# Reading a nanobody interface with a DUF4937 protein

We start with a nanobody whose three binding loops and adjoining framework sit against the helices, strands and a loop of our target, a DUF4937 domain-containing protein from Pontibacillus. Every structure here is a computer model, and every outcome is predicted from those models rather than measured.

The target: MILKRIKCHVPVNLKESFQEAQTYWSDLSEMDGFSGQFGGWDSSDLETAYIFSFWEDLSSYQKFMRNMHDRFVQNNGQERTYDGIWVTLYHRESPLVIPPFAQLETCSISHKSDLESRYVFSSINNKSHTISLAFDTTPISGEVSIQLEKSWNVERL

The starting nanobody: QVQLVESGGGLVQAGGSLRLSCAASGFTFSTSLMWWYRQAPGKEREWVAAIGGDADLKWYADSVKGRFTISRDNAKNTVYLQMNSLKPEDTAVYYCNVFVYDSRGQYQEYWGQGTQVTVSA

Structure prediction before any mutation:
């Protein structure tokens, strides 16, 4: 399973445009190997957005990026809605069952490798670098807490 | 300016082996996900293998799994594809590929010129 983490810096005057553009990804639900997408705002830094996109395997992700990604970006004008973007790919050998996104309110992010009860992925660029996600939990000190935006949800059909 | 240069293609009999190389320049190689693709005559390009910036992280298409091995040498900015137990169906032009996001999120894709692999029955 592939996790794409997108982090954006969104100036306050662009937040409404970013919010609207992020609602135009619903056609992802039809892409082969797509497994879901959600995101929201960092609760402690309201100019930071996070988006998480899940893919069954690397080949499905790559086919999307080659064939469809730029069409989505052009159609929604997303690149005009932020002034910084950081993309990191993570992987996990075994698939995960994530709760239906409509039921989720928050997502906590940690980079600590000792958090065994969470959804854990390893960086494709450095196996020792991990990301762990937890839903609807109280954030631990040093974690990022994301207030999820339901209008950004894209479920697998 | 990103450049990718493949080499090591040729004619080989079925059951034989070849090693392809891709020399890379113009980007941060050691942290880039590197890809091998192939294109047979009259077919679309298909993914073959990928390697993470971590050289232990490797992915293969089902059609080549167990026969092909991807590797990298970050000191030489080079990606390799070791192809064993070659079949006539492996006949294609093999391409090296990299994707780079710029600071505006524009997706920049780069290809090498390709190297021909021909597997005779």
């Amino acid at each position: 399973m592939i996790l794409k983490r997108i982090k954006c810096h969104v100036p306050v005057n662009l937040k409404e445009s970013f919010q609207e553009a992020q609602t135009y990804w619903s056609d992802l639900s039809e892409m082969d190997g797509f497994s879901g997408q959600f995101g929201g705002w960092d609760s402690s830094d309201l100019e930071t957005a996070y988006i998480f996109s899940f893919w069954e395997d690397l080949s499905s992700y790559q086919k999307f990026m080659r064939n469809m990604h730029d069409r989505f970006v052009q159609n929604n004008g997303q690149e005009r809605t932020y002034d910084g973007i950081w993309v990191t790919l993570y992987h996990r050998e075994s698939p995960l069952v994530i709760p239906p996104f409509a039921q989720l309110e928050t997502c906590s992010i940690s980079h600590k490798s000792d958090l065994e009860s969470r959804y854990v992925f390893s960086s494709i660029n450095n196996k020792s670098h991990t990301i762990s996600l937890a839903f609807d939990t109280t954030p631990i000190s040093g974690e990022v807490s994301i207030q999820l935006e339901k209008s950004w949800n894209v479920e697998r059909l | 300016q990103v450049q990718l240069v493949e080499s090591g293609g040729g004619l080989v009999q079925a059951g034989g082996s070849l090693r392809l190389s891709c020399a890379a320049s113009g980007f941060t190689f050691s942290t880039s996900l590197m890809w091998w693709y192939r294109q047979a005559p009259g077919k679309e390009r298909e993914w073959v293998a990928a390697i993470g910036g971590d050289a232990d992280l490797k992915w293969y298409a089902d059609s080549v799994k167990g026969r092909f091995t991807i590797s990298r040498d970050n000191a030489k900015n080079t990606v390799y594809l070791q192809m064993n137990s070659l079949k006539p169906e492996d006949t294609a032009v093999y391409y090296c590929n990299v994707f780079v996001y710029d600071s505006r999120g524009q997706y920049q894709e780069y290809w090498g010129q390709g190297t021909q692999v021909t597997v005779s029955a």

Numbering is sequential along each chain, not an antibody scheme. The binder's CDR2 hydrogen-bonds to the target loop I124–K127, while its L33, W35 and W59 gather around target L58. Binder Y37, E109 and W111 meet target R66, and CDR3 reaches target K4, M65 and V87. Each trial mutates the best design so far, our baseline.

## Trial 1

We begin with D54Y/R104V. In CDR2, D54 hydrogen-bonds to the target backbone at N125 and K127; in CDR3, R104 grazes target E79, Y82 and I85. With these mutations, the complex is predicted to form less readily. No reliable pose emerges, so we cannot read new contacts or separate the two effects.

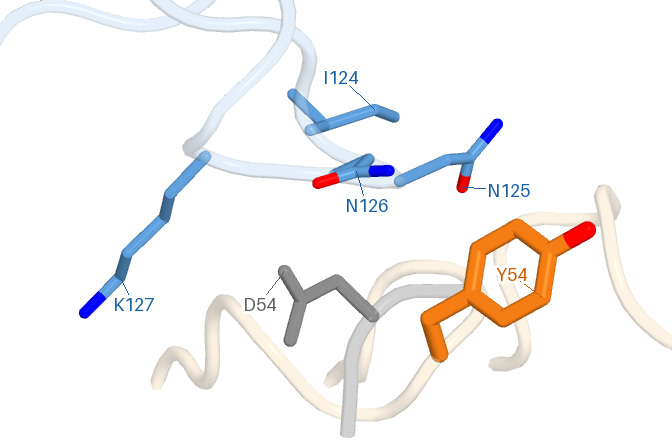
D54Y near target I124–K127, with the old side chain gray, the new one orange and target residues blue. These views use one predicted model apiece and draw its polar contacts as dashes; some don't hold up in repeat predictions, and the text doesn't count them.

## Trial 2

Next comes S32G/F99Y/S103F/R104H. CDR1's S32 brushes target N125. In CDR3, F99 rests on target Q62, S103 has no steady partner, and R104 makes only glancing contacts. The prediction flags a possible affinity loss. The pose is uncertain, and the old contacts point to no single cause.

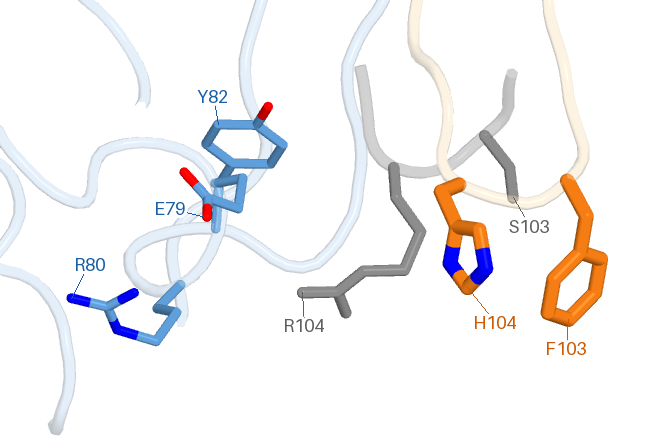
R104H and S103F, overlaid on the baseline pose, with target E79, R80 and Y82.

## Trial 3

Y101S/D102K changes two CDR3 neighbors. Y101 hydrogen-bonds to target K4 and leans on V87, while D102 has no consistent contact. The model suggests looser binding than the baseline. Its placement is unreliable, but serine may be too small to cover target V87, and the charge reversal could also matter.

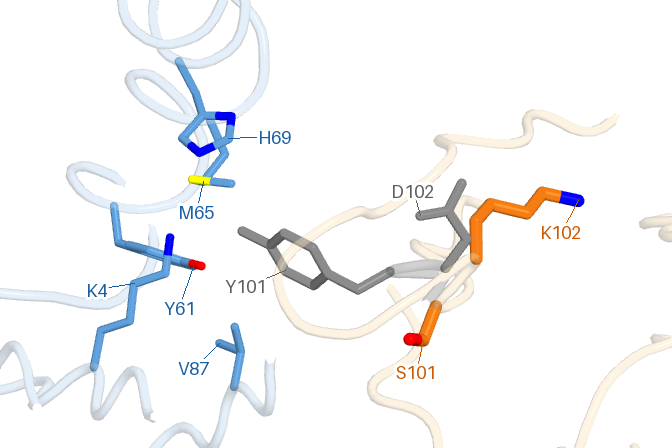
Y101S and D102K, overlaid on the baseline pose, with target K4, M65 and V87.

## Trial 4

G52R stands alone, at a CDR2 glycine that just reaches target I124 and N125. If the binder takes this arginine, we expect the complex to form less readily. There is no trustworthy pose; probably a long, charged side chain cannot fit so near the target loop.

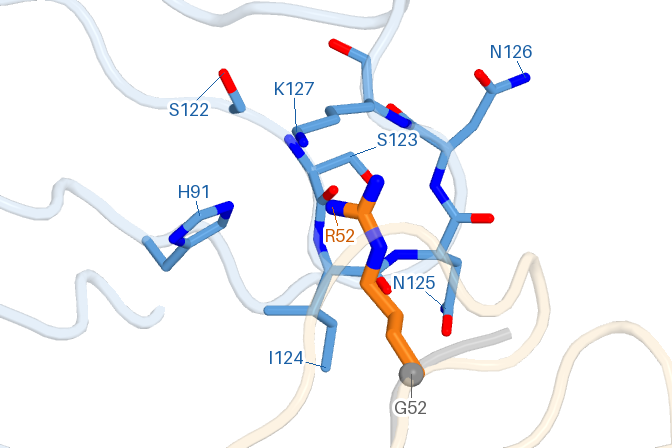
G52R, overlaid on the baseline pose, with target H91 and S122–K127.

## Trial 5

D54Q/Y101F alters the aspartate on the target's N125–K127 stretch and the tyrosine between target K4 and V87. The computed flag is a possible loss of affinity, again without a dependable pose. Glutamine is longer and uncharged, and phenylalanine lacks the hydroxyl, so either might disturb a hydrogen bond.

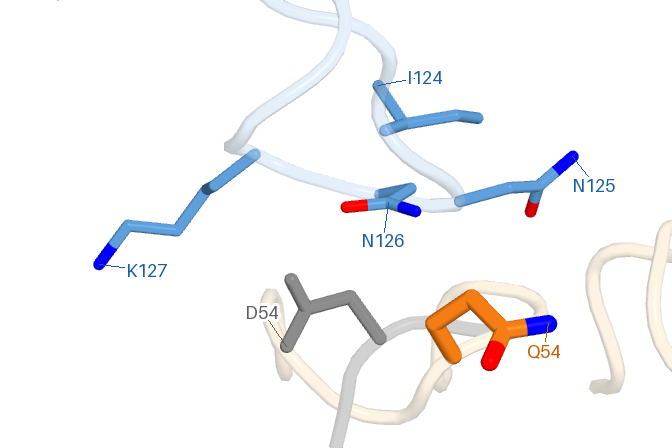
D54Q with target I124–K127.

## Trial 6

Now consider Q106R, at a CDR3 glutamine that only skims target E79. The modeled complex suggests tighter binding. R106 lies against target E79 and forms a salt bridge, and binder F99 adds contact with target R66. Arginine's reach and positive charge likely turn a near miss into a useful pair. This becomes our baseline.

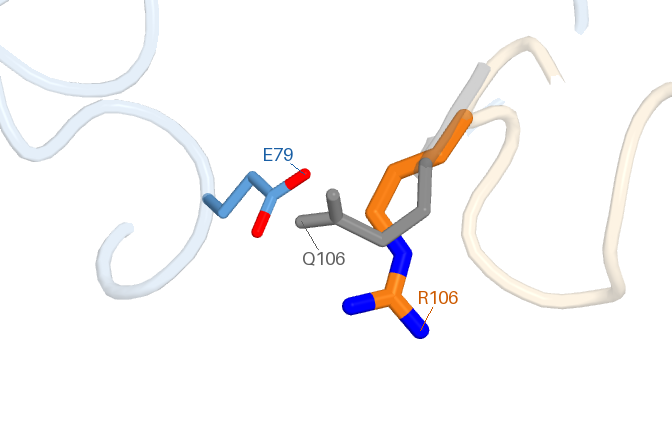
Q106R with target E79.

## Trial 7

G53L replaces a CDR2 glycine whose backbone hydrogen-bonds to target I124 and N125. With leucine here, the complex is predicted to form far less readily, and no credible pose remains. Glycine probably permits a close approach, or a backbone bend, that leucine cannot manage.

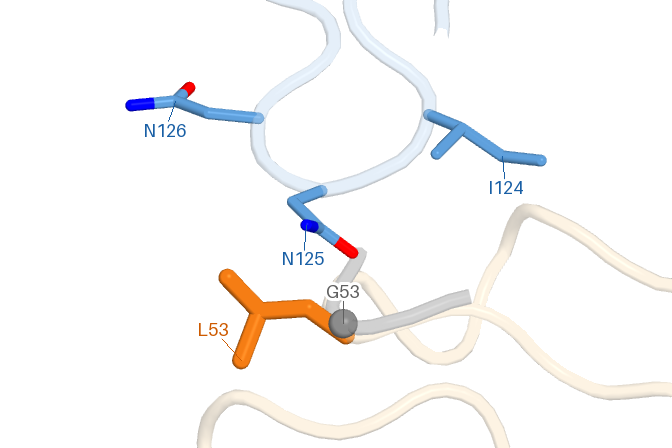
G53L with target I124–N126.

## Trial 8

In S32N/F99L, the serine lightly touches target N125 and the phenylalanine lies on target Q62 and R66. The prediction flags little or no change in affinity. N32 remains peripheral, L99 keeps only target Q62, and binder Y101 regains its hydrogen bond to target K4. The aromatic ring seems dispensable, but the baseline stays.

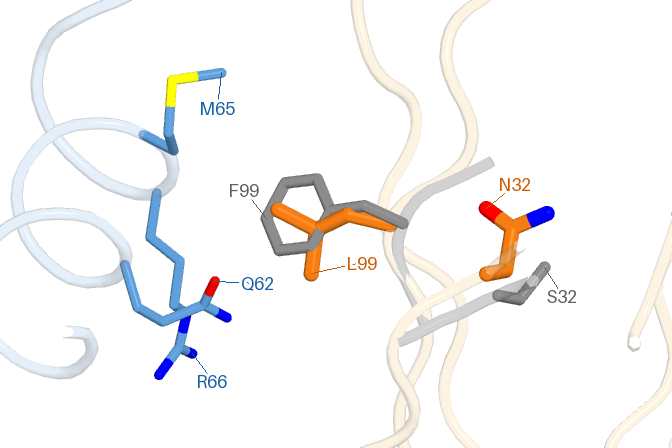
F99L and S32N with target Q62, M65 and R66.

## Trial 9

T31Y/G52N/D54E/Y101W enlarges four residues. T31 bonds through its backbone to target N125, G52 skirts that loop, D54 bonds along it, and Y101 covers target V87. The model suggests much looser binding and cannot settle on a pose. Crowding at the target loop is plausible, though no mutation is isolated.

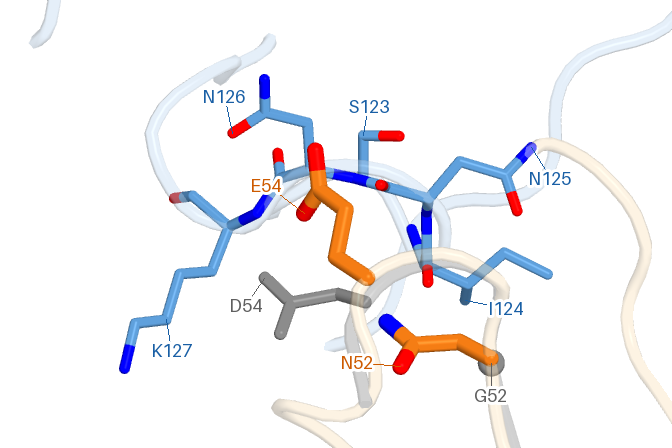
D54E and G52N, overlaid on the baseline pose, with target S123–K127.

## Trial 10

Take L33I/D56S. CDR1's L33 nestles against target L58 and I124, and CDR2's D56 now has a salt bridge to target K127. With both mutations, we expect the complex to form more readily. I33 keeps both partners, while S56 simply rests on target K127. Binder G53 and D54 lose their backbone bonds to target I124, and D54 its packing against K127. These contacts do not explain the gain, but we carry both mutations forward.

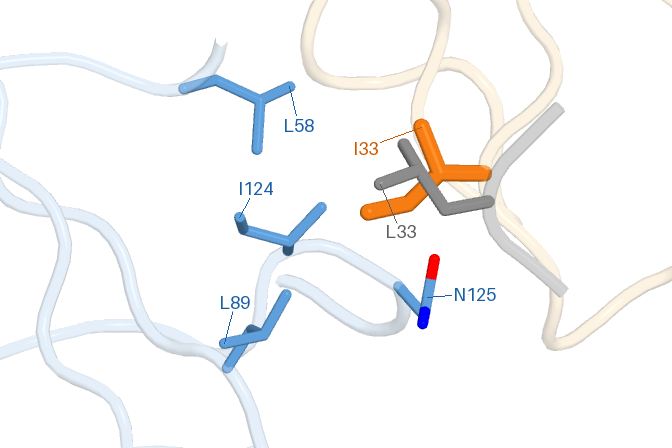
L33I with target L58, L89, I124 and N125.

## Trial 11

S30R/D54N/Y107H/E109G spans all three loops. S30 grazes target N125, D54 grips the same loop, Y107 lies on target M65, and E109 forms a salt bridge with target R66. The computed flag is a possible large affinity loss, with no reliable pose. Glycine cannot keep that bridge, and removing two acids while adding arginine may suit this partly basic surface poorly.

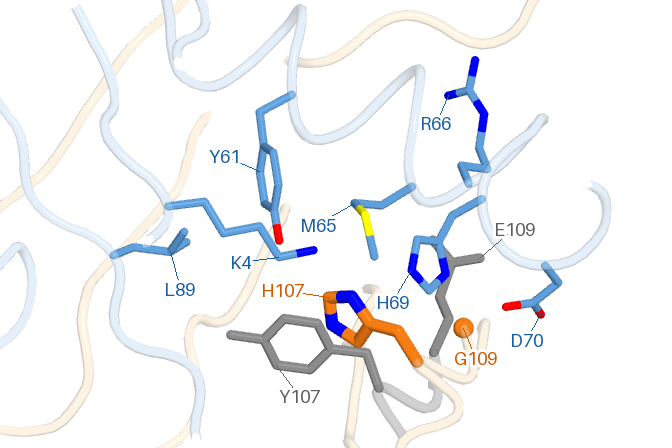
Y107H and E109G with target residues including M65, R66, H69 and D70.

## Trial 12

We turn to T31D/S32N/Y101L/S103P. T31 makes a backbone bond to target N125, S32 brushes it, Y101 sits on target V87, and S103 has no regular partner. The modeled complex suggests tighter binding. D31, N32 and L101 preserve those contacts, P103 just reaches target I85, and binder I33 loses target L58. Leucine suits a nonpolar patch and proline may steady CDR3, but the credit cannot be divided. All four join the baseline.

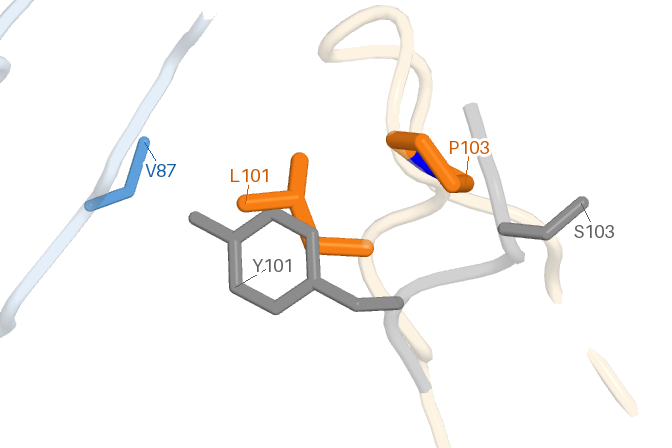
Y101L and S103P with target V87.

## Trial 13

Q108P/E109D changes the end of CDR3, where Q108 has no lasting contact and E109 pairs with target R66. This complex is predicted to form more readily. D109 keeps the salt bridge and P108 skims target D70; binder Y37 regains a hydrogen bond to target Q62 as F99 leaves it. A stiffer loop and a shorter acid may position the bridge better. We keep both.

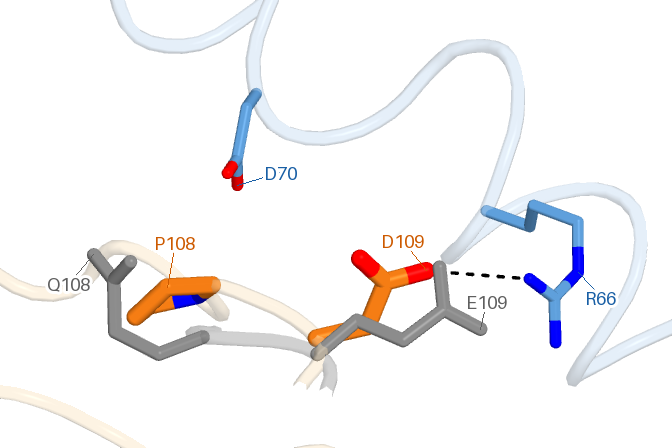
E109D and Q108P with target R66 and D70.

## Trial 14

Next is G53Y/L101I/G105I/Y107N. G53 bonds to target N125, and L101 covers V87. G105 skims target H69, V73, Y82 and I85, while Y107 lies on target M65 and H69 and makes a backbone bond to D70. The prediction flags a possible steep drop in affinity, and the pose is unresolved. Given G53L, bulk at position 53 is a likely contributor, though the others may add to it.

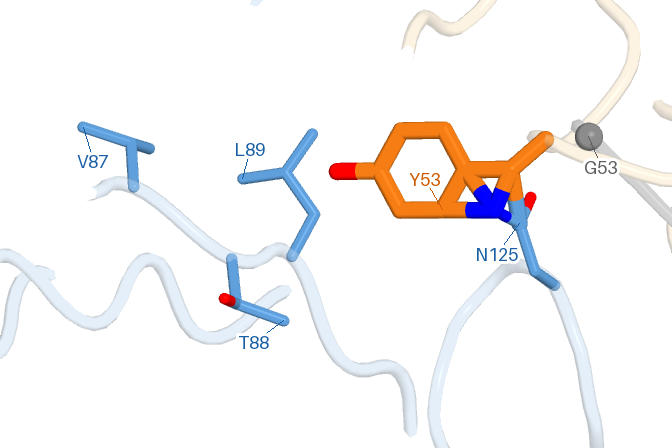
G53Y with target V87, T88, L89 and N125.

## Trial 15

F99L/V100L revisits a phenylalanine now resting on target M65 and R66, together with a valine that has no steady target contact. The model suggests tighter binding. L99 merely grazes those partners, and L100 finds none. Elsewhere, binder L101 gains target I85, W47 gains target Q62, and I33 makes a backbone bond to target N125. The benefit may be an indirect resettling; F99L's earlier trial had a different partner and baseline, so neither mutation earns sole credit. Both are carried forward.

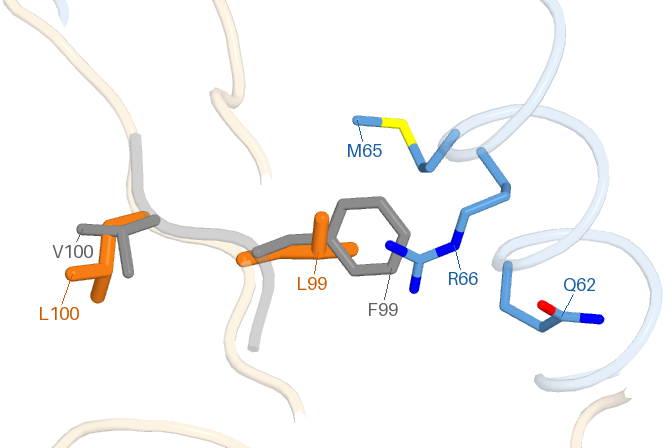
F99L and V100L with target Q62, M65 and R66.

## Trial 16

P103V/P108A replaces both CDR3 prolines, which lightly touch target Y82 and I85, and target D70, respectively. We expect this complex to form less readily. Neither new residue holds a contact, binder L101 loses target I85 and W86, and binder Y107 loses its backbone bond to target D70. One or both prolines probably shape the loop for their neighbors.

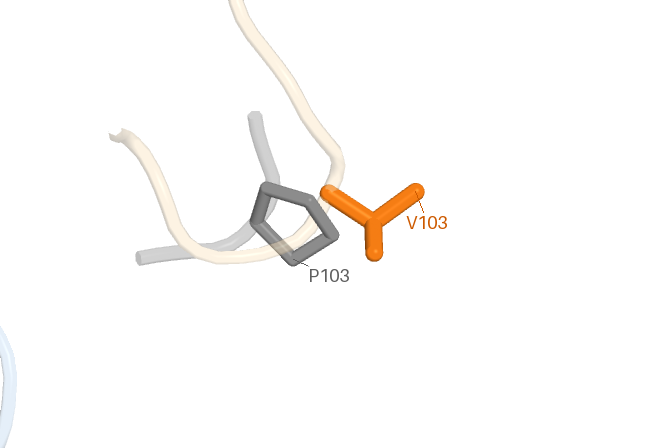
P103V, with no target residue close enough to be drawn.

## The resulting design

The best design is the one from trial 15, predicted to bind far better than the start and modeled with a confident interface.

Its sequence: QVQLVESGGGLVQAGGSLRLSCAASGFTFSDNIMWWYRQAPGKEREWVAAIGGDASLKWYADSVKGRFTISRDNAKNTVYLQMNSLKPEDTAVYYCNVLLLDPRGRYPDYWGQGTQVTVSA

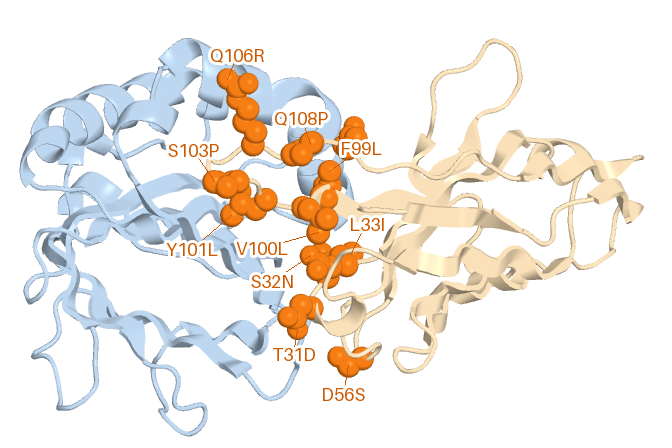
The final complex, with the target pale blue, the binder pale orange and side chains that differ from the start as orange spheres.

So what does this target want? Along its I124–K127 loop, the predictions favor a close backbone fit, with glycine at binder positions 52 and 53. Aspartate is the safest choice at 54, although its replacements were only tried alongside other mutations.

They favor arginine at binder 106 for target E79 and an acid at 109 for target R66, supported by binder Y37 and W111. Nonpolar contact comes from binder I33, W35, L57 and W59 around target L58 and I124, from L101 on target I85–V87, and from Y107 on target M65 and H69. Prolines at binder 103 and 108 appear to support that CDR3 arrangement.

The predictions argue against bulk at binder 52 or 53 and against removing both prolines. More tentatively, they discourage giving up the acid at 109 or shrinking Y107.